# Designing a minibinder against a head-tail adaptor protein

The target is a head-tail adaptor protein, or possibly one domain of it. The binding site is a stretch of strands, flanked by a helix and a loop, where basic side chains lie beside a small nonpolar patch.

Target sequence: MKAGLLREILEFREEVKSQDRNGFVSNRYETVLTCKASRRKMSAVADKSGVNAMEQFIGSIIVFQVRNYPAIKENQRVVYRGVEYAIKMIDPQRDNTLVITLEKLNT

Starting minibinder, 80 residues: SEEMIRRFFLLYKLAIRRGDEELKEYVLRRLAEIDPDLARMFGVYFDEAWLLGEEPDESDFEHFMEIYRDVVEARRANNQ

A model of the two together, with the target as the first chain:
């Protein structure tokens, strides 16, 4: 994948649980990776992933291609331009990249 | 201001072209004084492009600023 196509920035965040002396458990998300990404057109992904037309139409789903970073895992959240997304699918590619389907989190 | 960040972008390019790591880190520290998120995003956005052999130009800077402005707006909306 050519570097010039990587014009977006994604922040991958992972839930980190902590417990204080009183046994209170708190959850927070910490950034585990910030990297460049290429935004993919939804029509190409919809043909492969089976994303329904309504999700595509309302714009709640976006797709990126990134390098195959080992830190990327399905249970992480992704921040794109300050907006949080859940990872719906990670599709490894033959060129050692990942195509990642994201769904916008409601609040 | 964006003009100040643009001047740091030009200085950052000079630092990379000359292999001046101290100047490169100085620029990132000055950007962090403005906003730590700015410095982090800036370092990722432009360092990766240079490592792949493509020198960023003005259009890359403008696109970065679009991304950063969106991040700032999102933070302000969350603080309101």
């Amino acid at each position: 994948m050519k570097a010039g196509l990587l014009r977006e920035i994604l922040e991958f965040r992972e839930e980190v649980k902590s417990q204080d002396r009183n046994g209170f458990v708190s959850n927070r998300y910490e950034t585990v990776l910030t990297c460049k990404a290429s935004r993919r057109k939804m029509s190409a992904v919809a043909d492969k992933s089976g994303v329904n037309a309504m999700e595509q139409f309302i714009g709640s789903i976006i797709v990126f291609q990134v390098r195959n970073y080992p830190a990327i895992k399905e249970n992480q959240r992704v921040v794109y331009r300050g907006v949080e997304y859940a990872i719906k699918m990670i599709d490894p590619q033959r060129d050692n990249t990942l195509v990642i389907t994201l769904e916008k989190l409601n609040t | 201001s964006e003009e100040m960040i643009r001047r740091f972008f030009l200085l950052y390019k000079l630092a990379i072209r000359r292999g001046d790591e101290e100047l490169k880190e100085y620029v990132l520290r000055r950007l962090a004084e403005i906003d730590p998120d700015l410095a982090r995003m800036f370092g990722v956005y432009f360092d990766e492009a240079w490592l792949l052999g493509e020198e960023p130009d003005e259009s890359d800077f403008e696109h970065f600023m679009e991304i950063y402005r969106d991040v700032v707006e999102a933070r302000r909306a969350n603080n309101q």

All structures and binding effects described here come from computation, not measurement.

The starting binder meets the target mainly through helices 3 and 4. Helix 3 lies across target I9, T34, C35 and K36 and reaches target R67, while helix 4 runs from target R7 to the loop holding target R81 and G82. Every replacement is in the binder, and each variant is built from, and compared with, the best design so far.

## A74H

Under A74H, the interface is predicted to become neither stronger nor weaker. Binder A74, on helix 4, rests against target G82. Histidine keeps that contact, reaches target V83 and hydrogen bonds to the backbone of target R81, but binder H63 loses its hydrogen bond to target E8. The gains and the loss may cancel. Alanine stays.

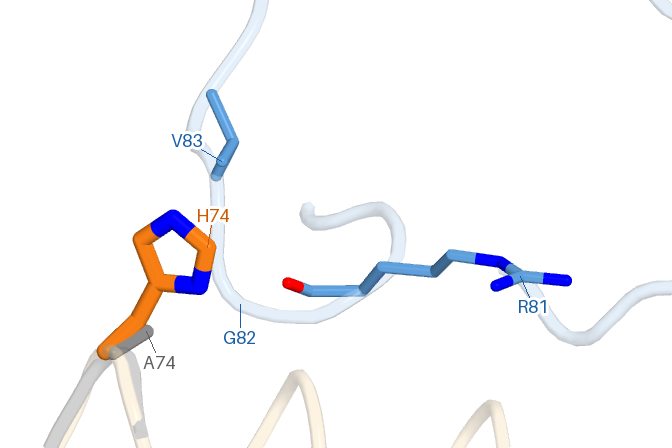
A74H beside target R81, G82 and V83, with the old side chain gray, the new one orange and target residues blue. In every panel, a dashed line is a polar contact in that particular model; the text goes by what most predictions agree on, which may be fewer bonds.

## E48D

For E48D, the predicted call is little change in binding. Binder E48, on helix 3, lies against target K36 and R67, forms a salt bridge with the arginine and hydrogen bonds to target Y69. Aspartate, one methylene shorter, retains only the lysine contact and the salt bridge, which suggests that the charge pair matters more than the extra reach. It is not adopted.

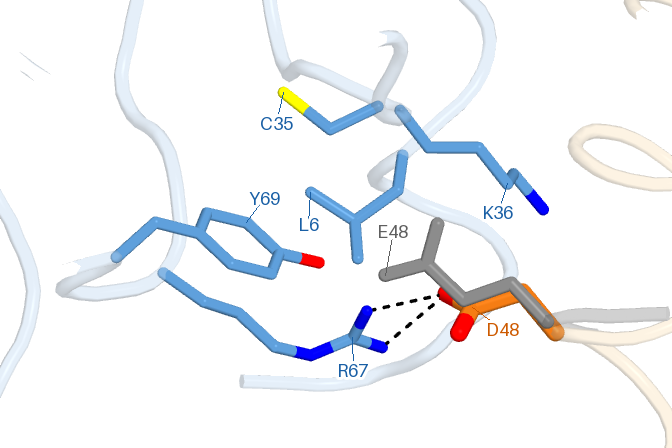
E48D with target K36, R67 and Y69.

## V44Q

The predicted effect of V44Q is much weaker binding. Binder V44, on helix 3, sits against target T34 and C35, whereas the glutamine variant has no reliable placement on the target. A longer, polar side chain probably suits this close nonpolar contact poorly. Valine stays.

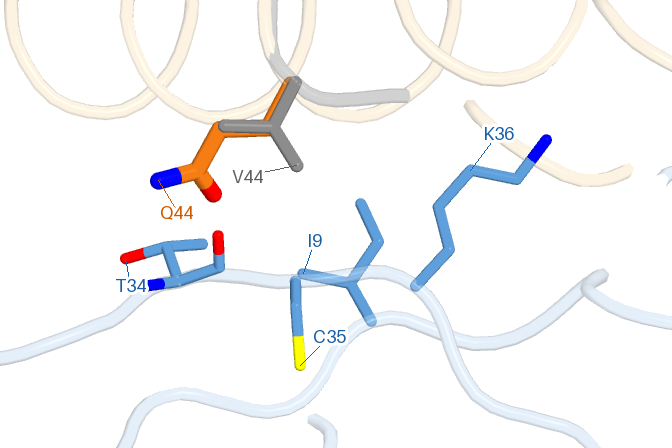
V44Q laid onto the earlier design's pose, near target I9, T34 and C35.

## E48Q

Under E48Q, the interface is expected to become far weaker. Glutamine has nearly the shape of glutamate but cannot form its salt bridge with target R67, and no convincing complex emerges. This points to the negative charge as the useful feature, and E48 remains.

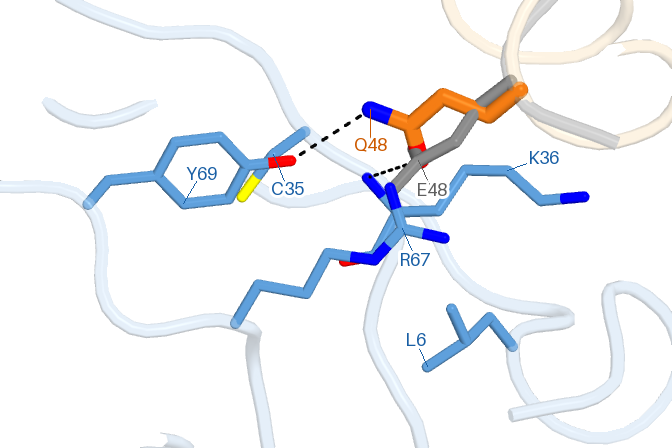
E48Q with target K36, R67 and Y69.

## E48W

The prediction for E48W is sharply reduced binding. Tryptophan puts a bulky, neutral ring where an acid faces target K36 and R67, and the binder's position becomes uncertain. Lost charge and crowding could both contribute. The variant is dropped.

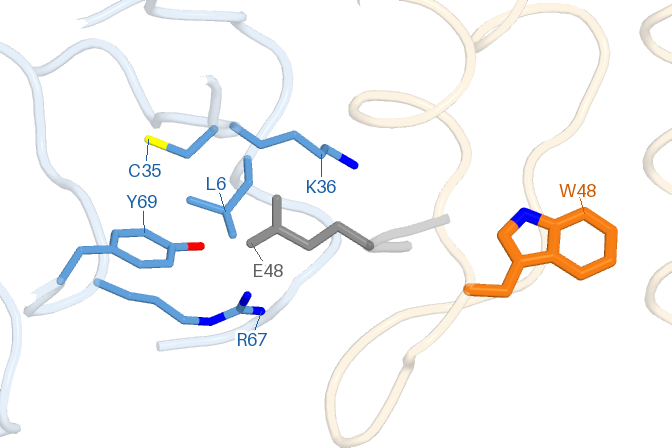
E48W overlaid on the earlier pose, beside target K36, R67 and Y69.

## V71A and A74D

The expected effect of V71A with A74D is that binding gets much weaker. On helix 4, binder V71 leans on target R81 and binder A74 on target G82; the variant yields no dependable pose. Alanine removes nonpolar surface, and aspartate brings a charge close to the loop backbone, but their effects cannot be separated. Neither is kept.

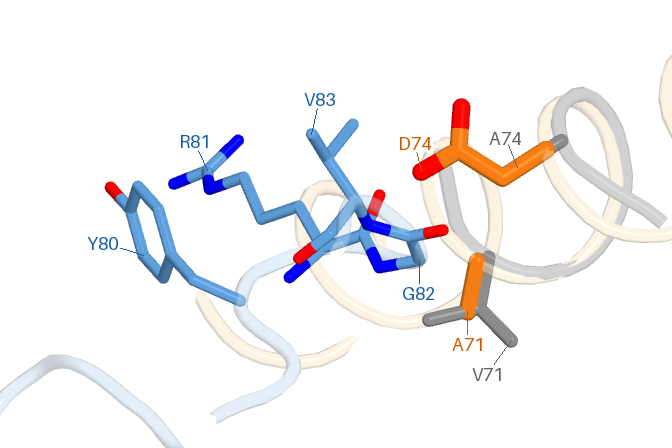
V71A and A74D on the earlier pose, beside target Y80, R81, G82 and V83.

## H63N and I67E

Under H63N and I67E, the modelled interface becomes far weaker. On helix 4, binder H63 hydrogen bonds to target E8 and the backbone of target R7, while binder I67 lies against target R81. The variant cannot be placed with confidence. Asparagine may fall short of its partners, or glutamate may be a poor substitute for nonpolar packing, even near an arginine. Both are discarded.

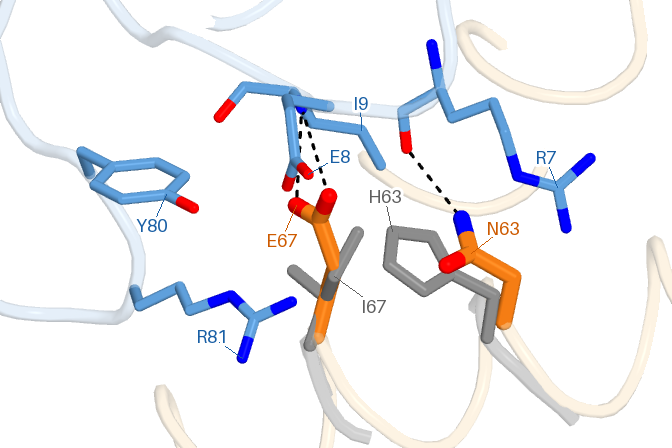
H63N and I67E with target R7, E8, I9 and R81.

## E48S

For E48S, the predicted call is reduced binding. Serine still touches target K36 but gives up the links to target R67 and Y69. Elsewhere, binder Y45 loses contact with target R7, and binder H63 its hydrogen bond to target E8. The result again fits a need for an acid, though the contacts do not explain why serine costs less than glutamine. E48 stays.

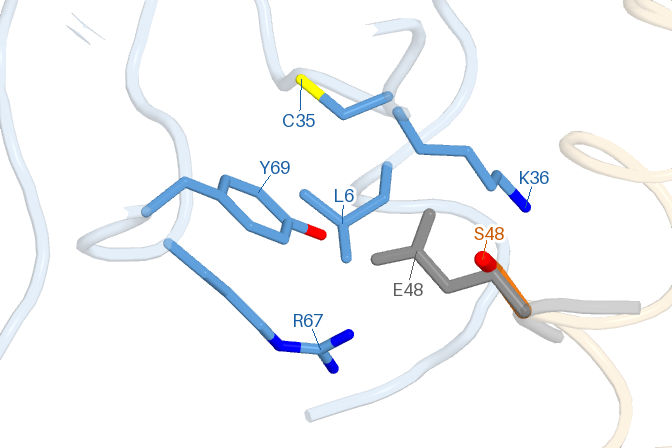
E48S with target K36, R67 and Y69.

## I67V

The computed effect of I67V is a large loss of binding. Valine is just one carbon smaller than the isoleucine that meets target R81, yet no well-defined complex is found. The packing here may depend on isoleucine's full reach, although that contact alone hardly explains so steep a drop. I67 is retained.

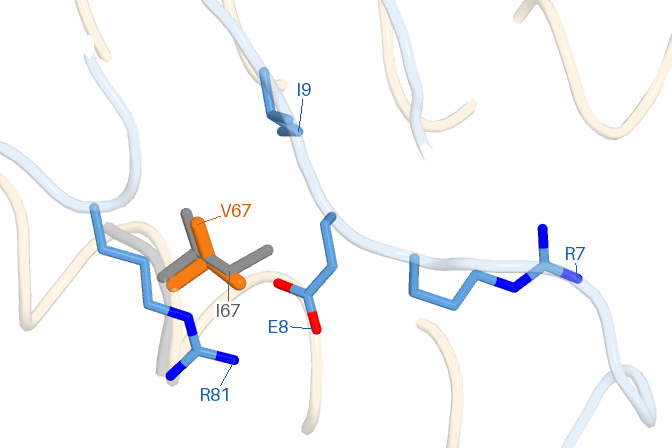
I67V with target R7, E8, I9 and R81.

## R17K and L52N

Under R17K and L52N, the interface is predicted to become weaker. Binder position 17, on helix 1, has no lasting target contact with either side chain. On helix 3, binder L52 covers target A3 and R67, whereas asparagine only grazes the alanine. Binder E48 also loses its contacts with target K36 and Y69. Lost leucine packing is a plausible cause, but the pair leaves that unproven. Neither carries forward.

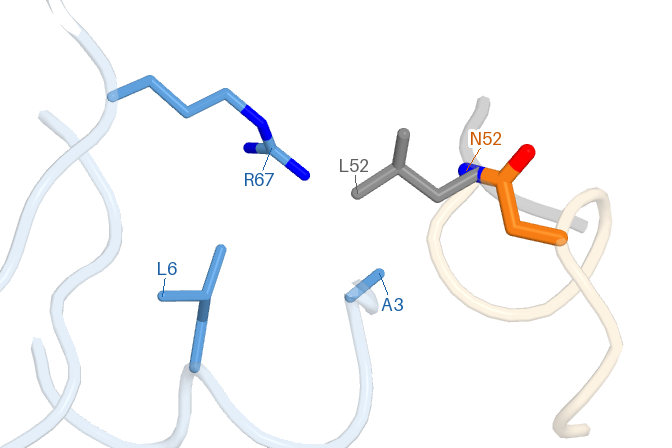
L52N with target A3, L6 and R67.

## V44L

The prediction for V44L is greatly reduced binding. Leucine is nonpolar like valine, but the fit against target T34 and C35 gives way to an uncertain pose. Together with V44Q, this suggests that hydrophobicity is not enough and that the space suits a compact, beta-branched side chain. V44 stays.

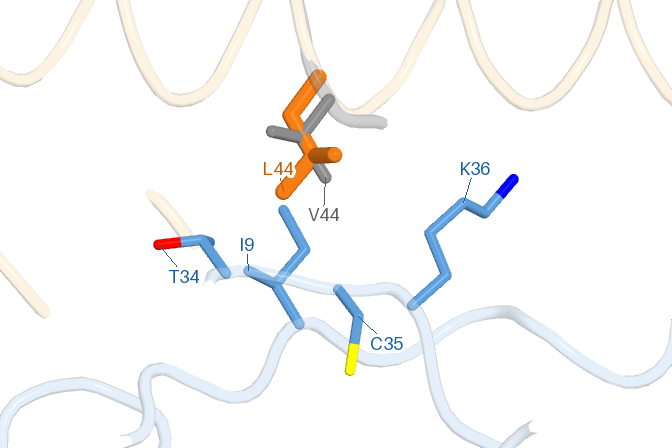
V44L with target I9, T34, C35 and K36.

## H63Q

The expected effect of H63Q is that binding gets stronger. Like histidine, glutamine lies along target R7 and hydrogen bonds to its backbone, though it lacks the bond to target E8. A flexible amide may meet that backbone with better geometry than a rigid ring, but the contacts alone do not explain the gain. This variant becomes the best design so far.

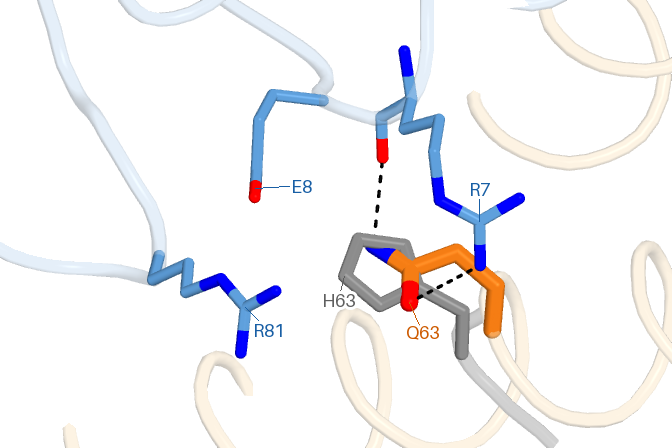
H63Q with target R7, E8 and R81.

## K24R and Y45F

Under K24R and Y45F, the interface is expected to become stronger. Binder position 24, on helix 2, makes no steady contact before or after. On helix 3, phenylalanine keeps the ring against target R7 and I9, while the backbone hydrogen bond with target K36 disappears. Binder E48 trades its packing on target K36 for a salt bridge, and binder L52 comes away from target A3 and R67. The new charge pair may help, but neither replacement can be credited alone. Both carry forward.

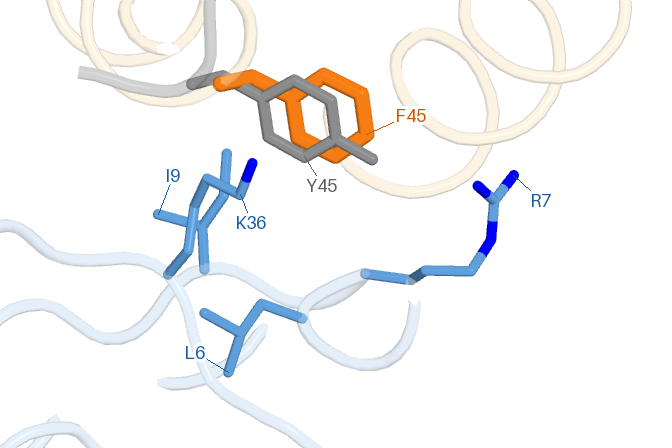
Y45F with target L6, R7, I9 and K36.

## A74L

For A74L, the predicted call is much weaker binding. Alanine fits closely against target G82, and with leucine the binder finds no trustworthy placement. Size alone is an unlikely reason, since histidine is tolerated in the starting design. A flat ring able to hydrogen bond may suit this loop where a branched hydrocarbon does not. A74 stays.

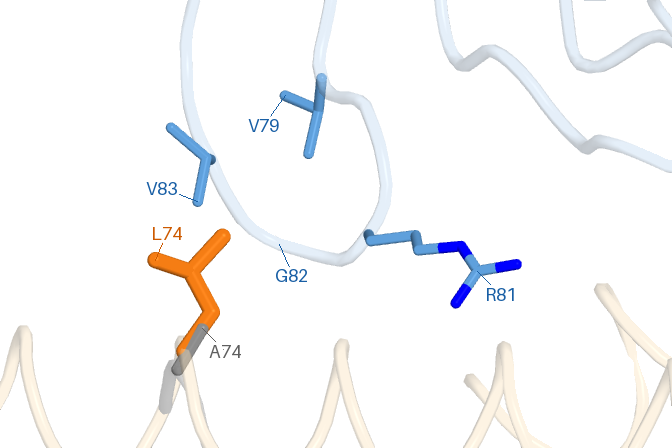
A74L laid onto the earlier pose, near target R81, G82 and V83.

## F45Y

The predicted effect of F45Y is that binding gets neither stronger nor weaker. The restored tyrosine touches target I9 and K36 instead of target R7 and I9, and binder D60 loses its salt bridge with target R7. Either ring seems to serve. This hints that K24R contributes to the earlier gain, by a route the contacts do not show. F45 is kept.

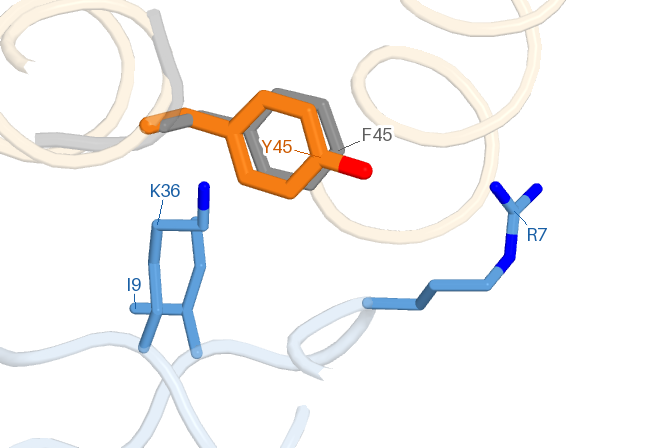
F45Y with target R7, I9 and K36.

## E48D on the K24R, Y45F and H63Q background

Under E48D, the interface is now predicted to become stronger. In this background binder E48 forms salt bridges with target K36 and R67. Aspartate preserves them and adds contact with target A3, perhaps because the shorter acid lets helix 3 settle closer. The same replacement is neutral in the starting design, so its value appears to depend on the rest of the binder. D48 joins the best design so far.

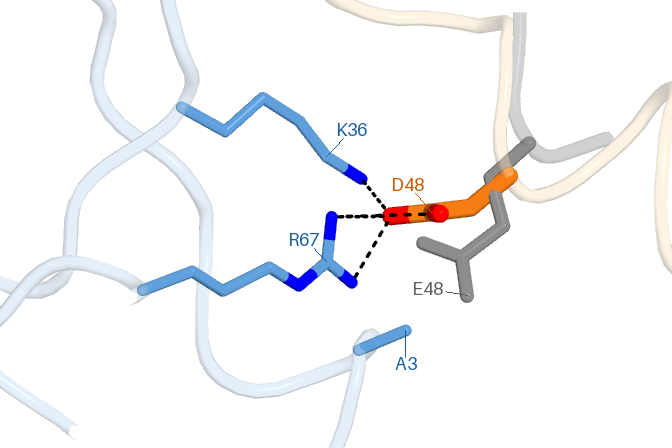
E48D with target A3, K36 and R67.

## V44Y and E66Y

The prediction for V44Y with E66Y is severely reduced binding. Beforehand, binder V44 meets target T34 and C35, and binder E66, on helix 4, lies against target R81 in a salt bridge. Afterwards there is no credible bound arrangement. Crowding at binder position 44 would fit the glutamine and leucine results, but the lost charge may matter too. Neither tyrosine is kept.

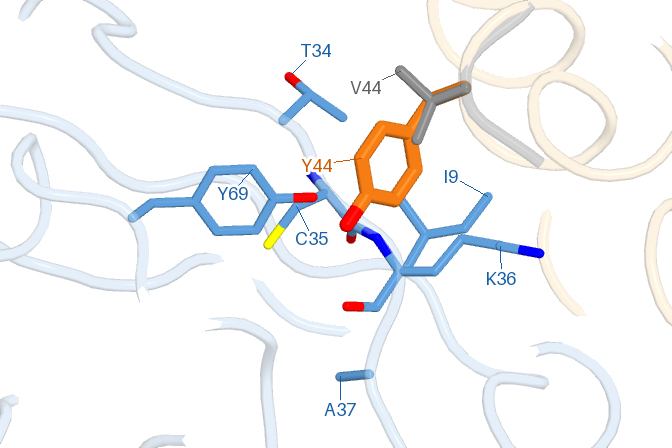
V44Y overlaid on the earlier pose, near target I9, T34, C35 and K36.

## S59E

The expected effect of S59E is essentially unchanged binding. Binder S59, on helix 4, makes a backbone hydrogen bond with target R7, while glutamate only brushes that residue. No salt bridge forms despite the opposite charges, though loose attraction might offset the lost bond. S59 remains.

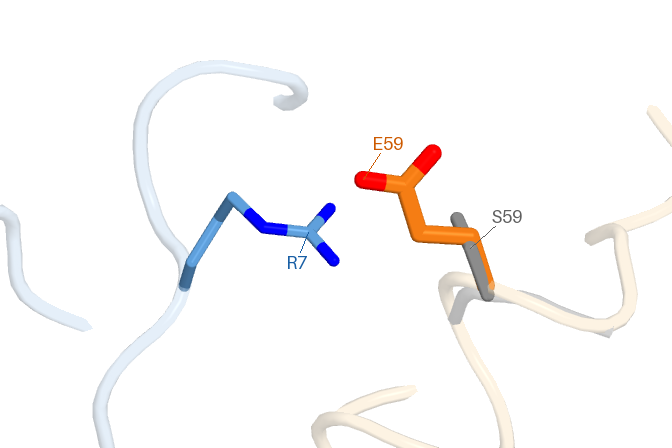
S59E with target R7.

## D48G

Under D48G, the modelled interface becomes far weaker. Glycine removes the side chain that touches target A3 and pairs with target K36 and R67, leaving the complex poorly defined. As with the other uncharged residues tried here, the missing acid is the probable cause, and glycine may also loosen helix 3. D48 stays.

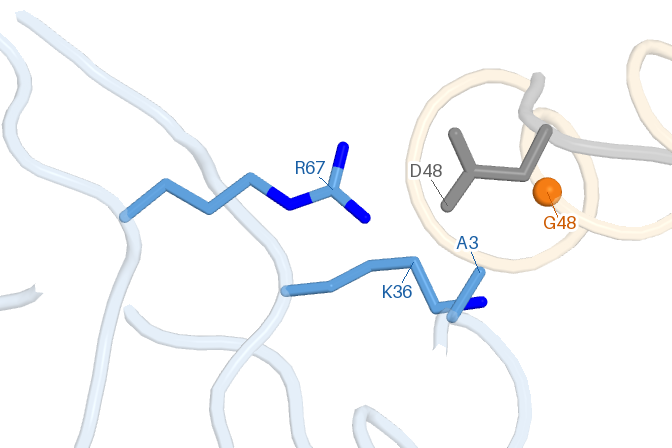
D48G with target A3, K36 and R67.

## K24R, Y45F, E48D and H63Q together

The best design overall carries these four replacements. It is predicted to bind far better than the starting design, with a confidently modelled interface.

Final sequence: SEEMIRRFFLLYKLAIRRGDEELREYVLRRLAEIDPDLARMFGVFFDDAWLLGEEPDESDFEQFMEIYRDVVEARRANNQ

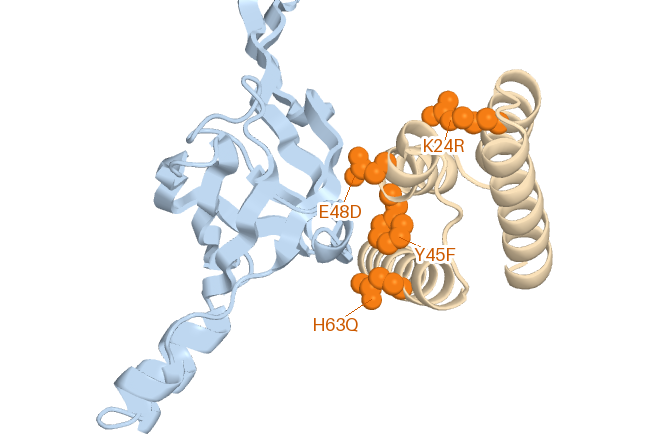
The whole final complex, with the target pale blue, the binder pale orange and side chains that differ from the start as orange spheres.

## What this target wants from a binder

On binder helix 3, the predictions favor an acid at position 48, facing target K36 and R67, with aspartate preferred in the final background. They favor a compact valine at position 44 against target T34 and C35, and accept either phenylalanine or tyrosine at position 45 over target I9.

On binder helix 4, they favor glutamine at position 63 for the backbone of target R7, and isoleucine at position 67 against target E8, I9 and R81. Binder E66, D70 and V71 surround target R81 with negative charge and packing, and alanine at position 74 is enough beside target G82.

Other contacts appear in the final model but are untested: binder M41 and F64 cover target I9, binder R40 pairs with target E11, and binder D60 pairs with target R7.

The predictions argue against an uncharged residue at binder position 48, a larger one at 44, valine at 67 and leucine at 74. The pairs V71A with A74D, H63N with I67E, and R17K with L52N are also disfavored. Even conservative replacements deserve caution at this site, since E48Q, V44L and I67V each bring a large predicted loss of binding.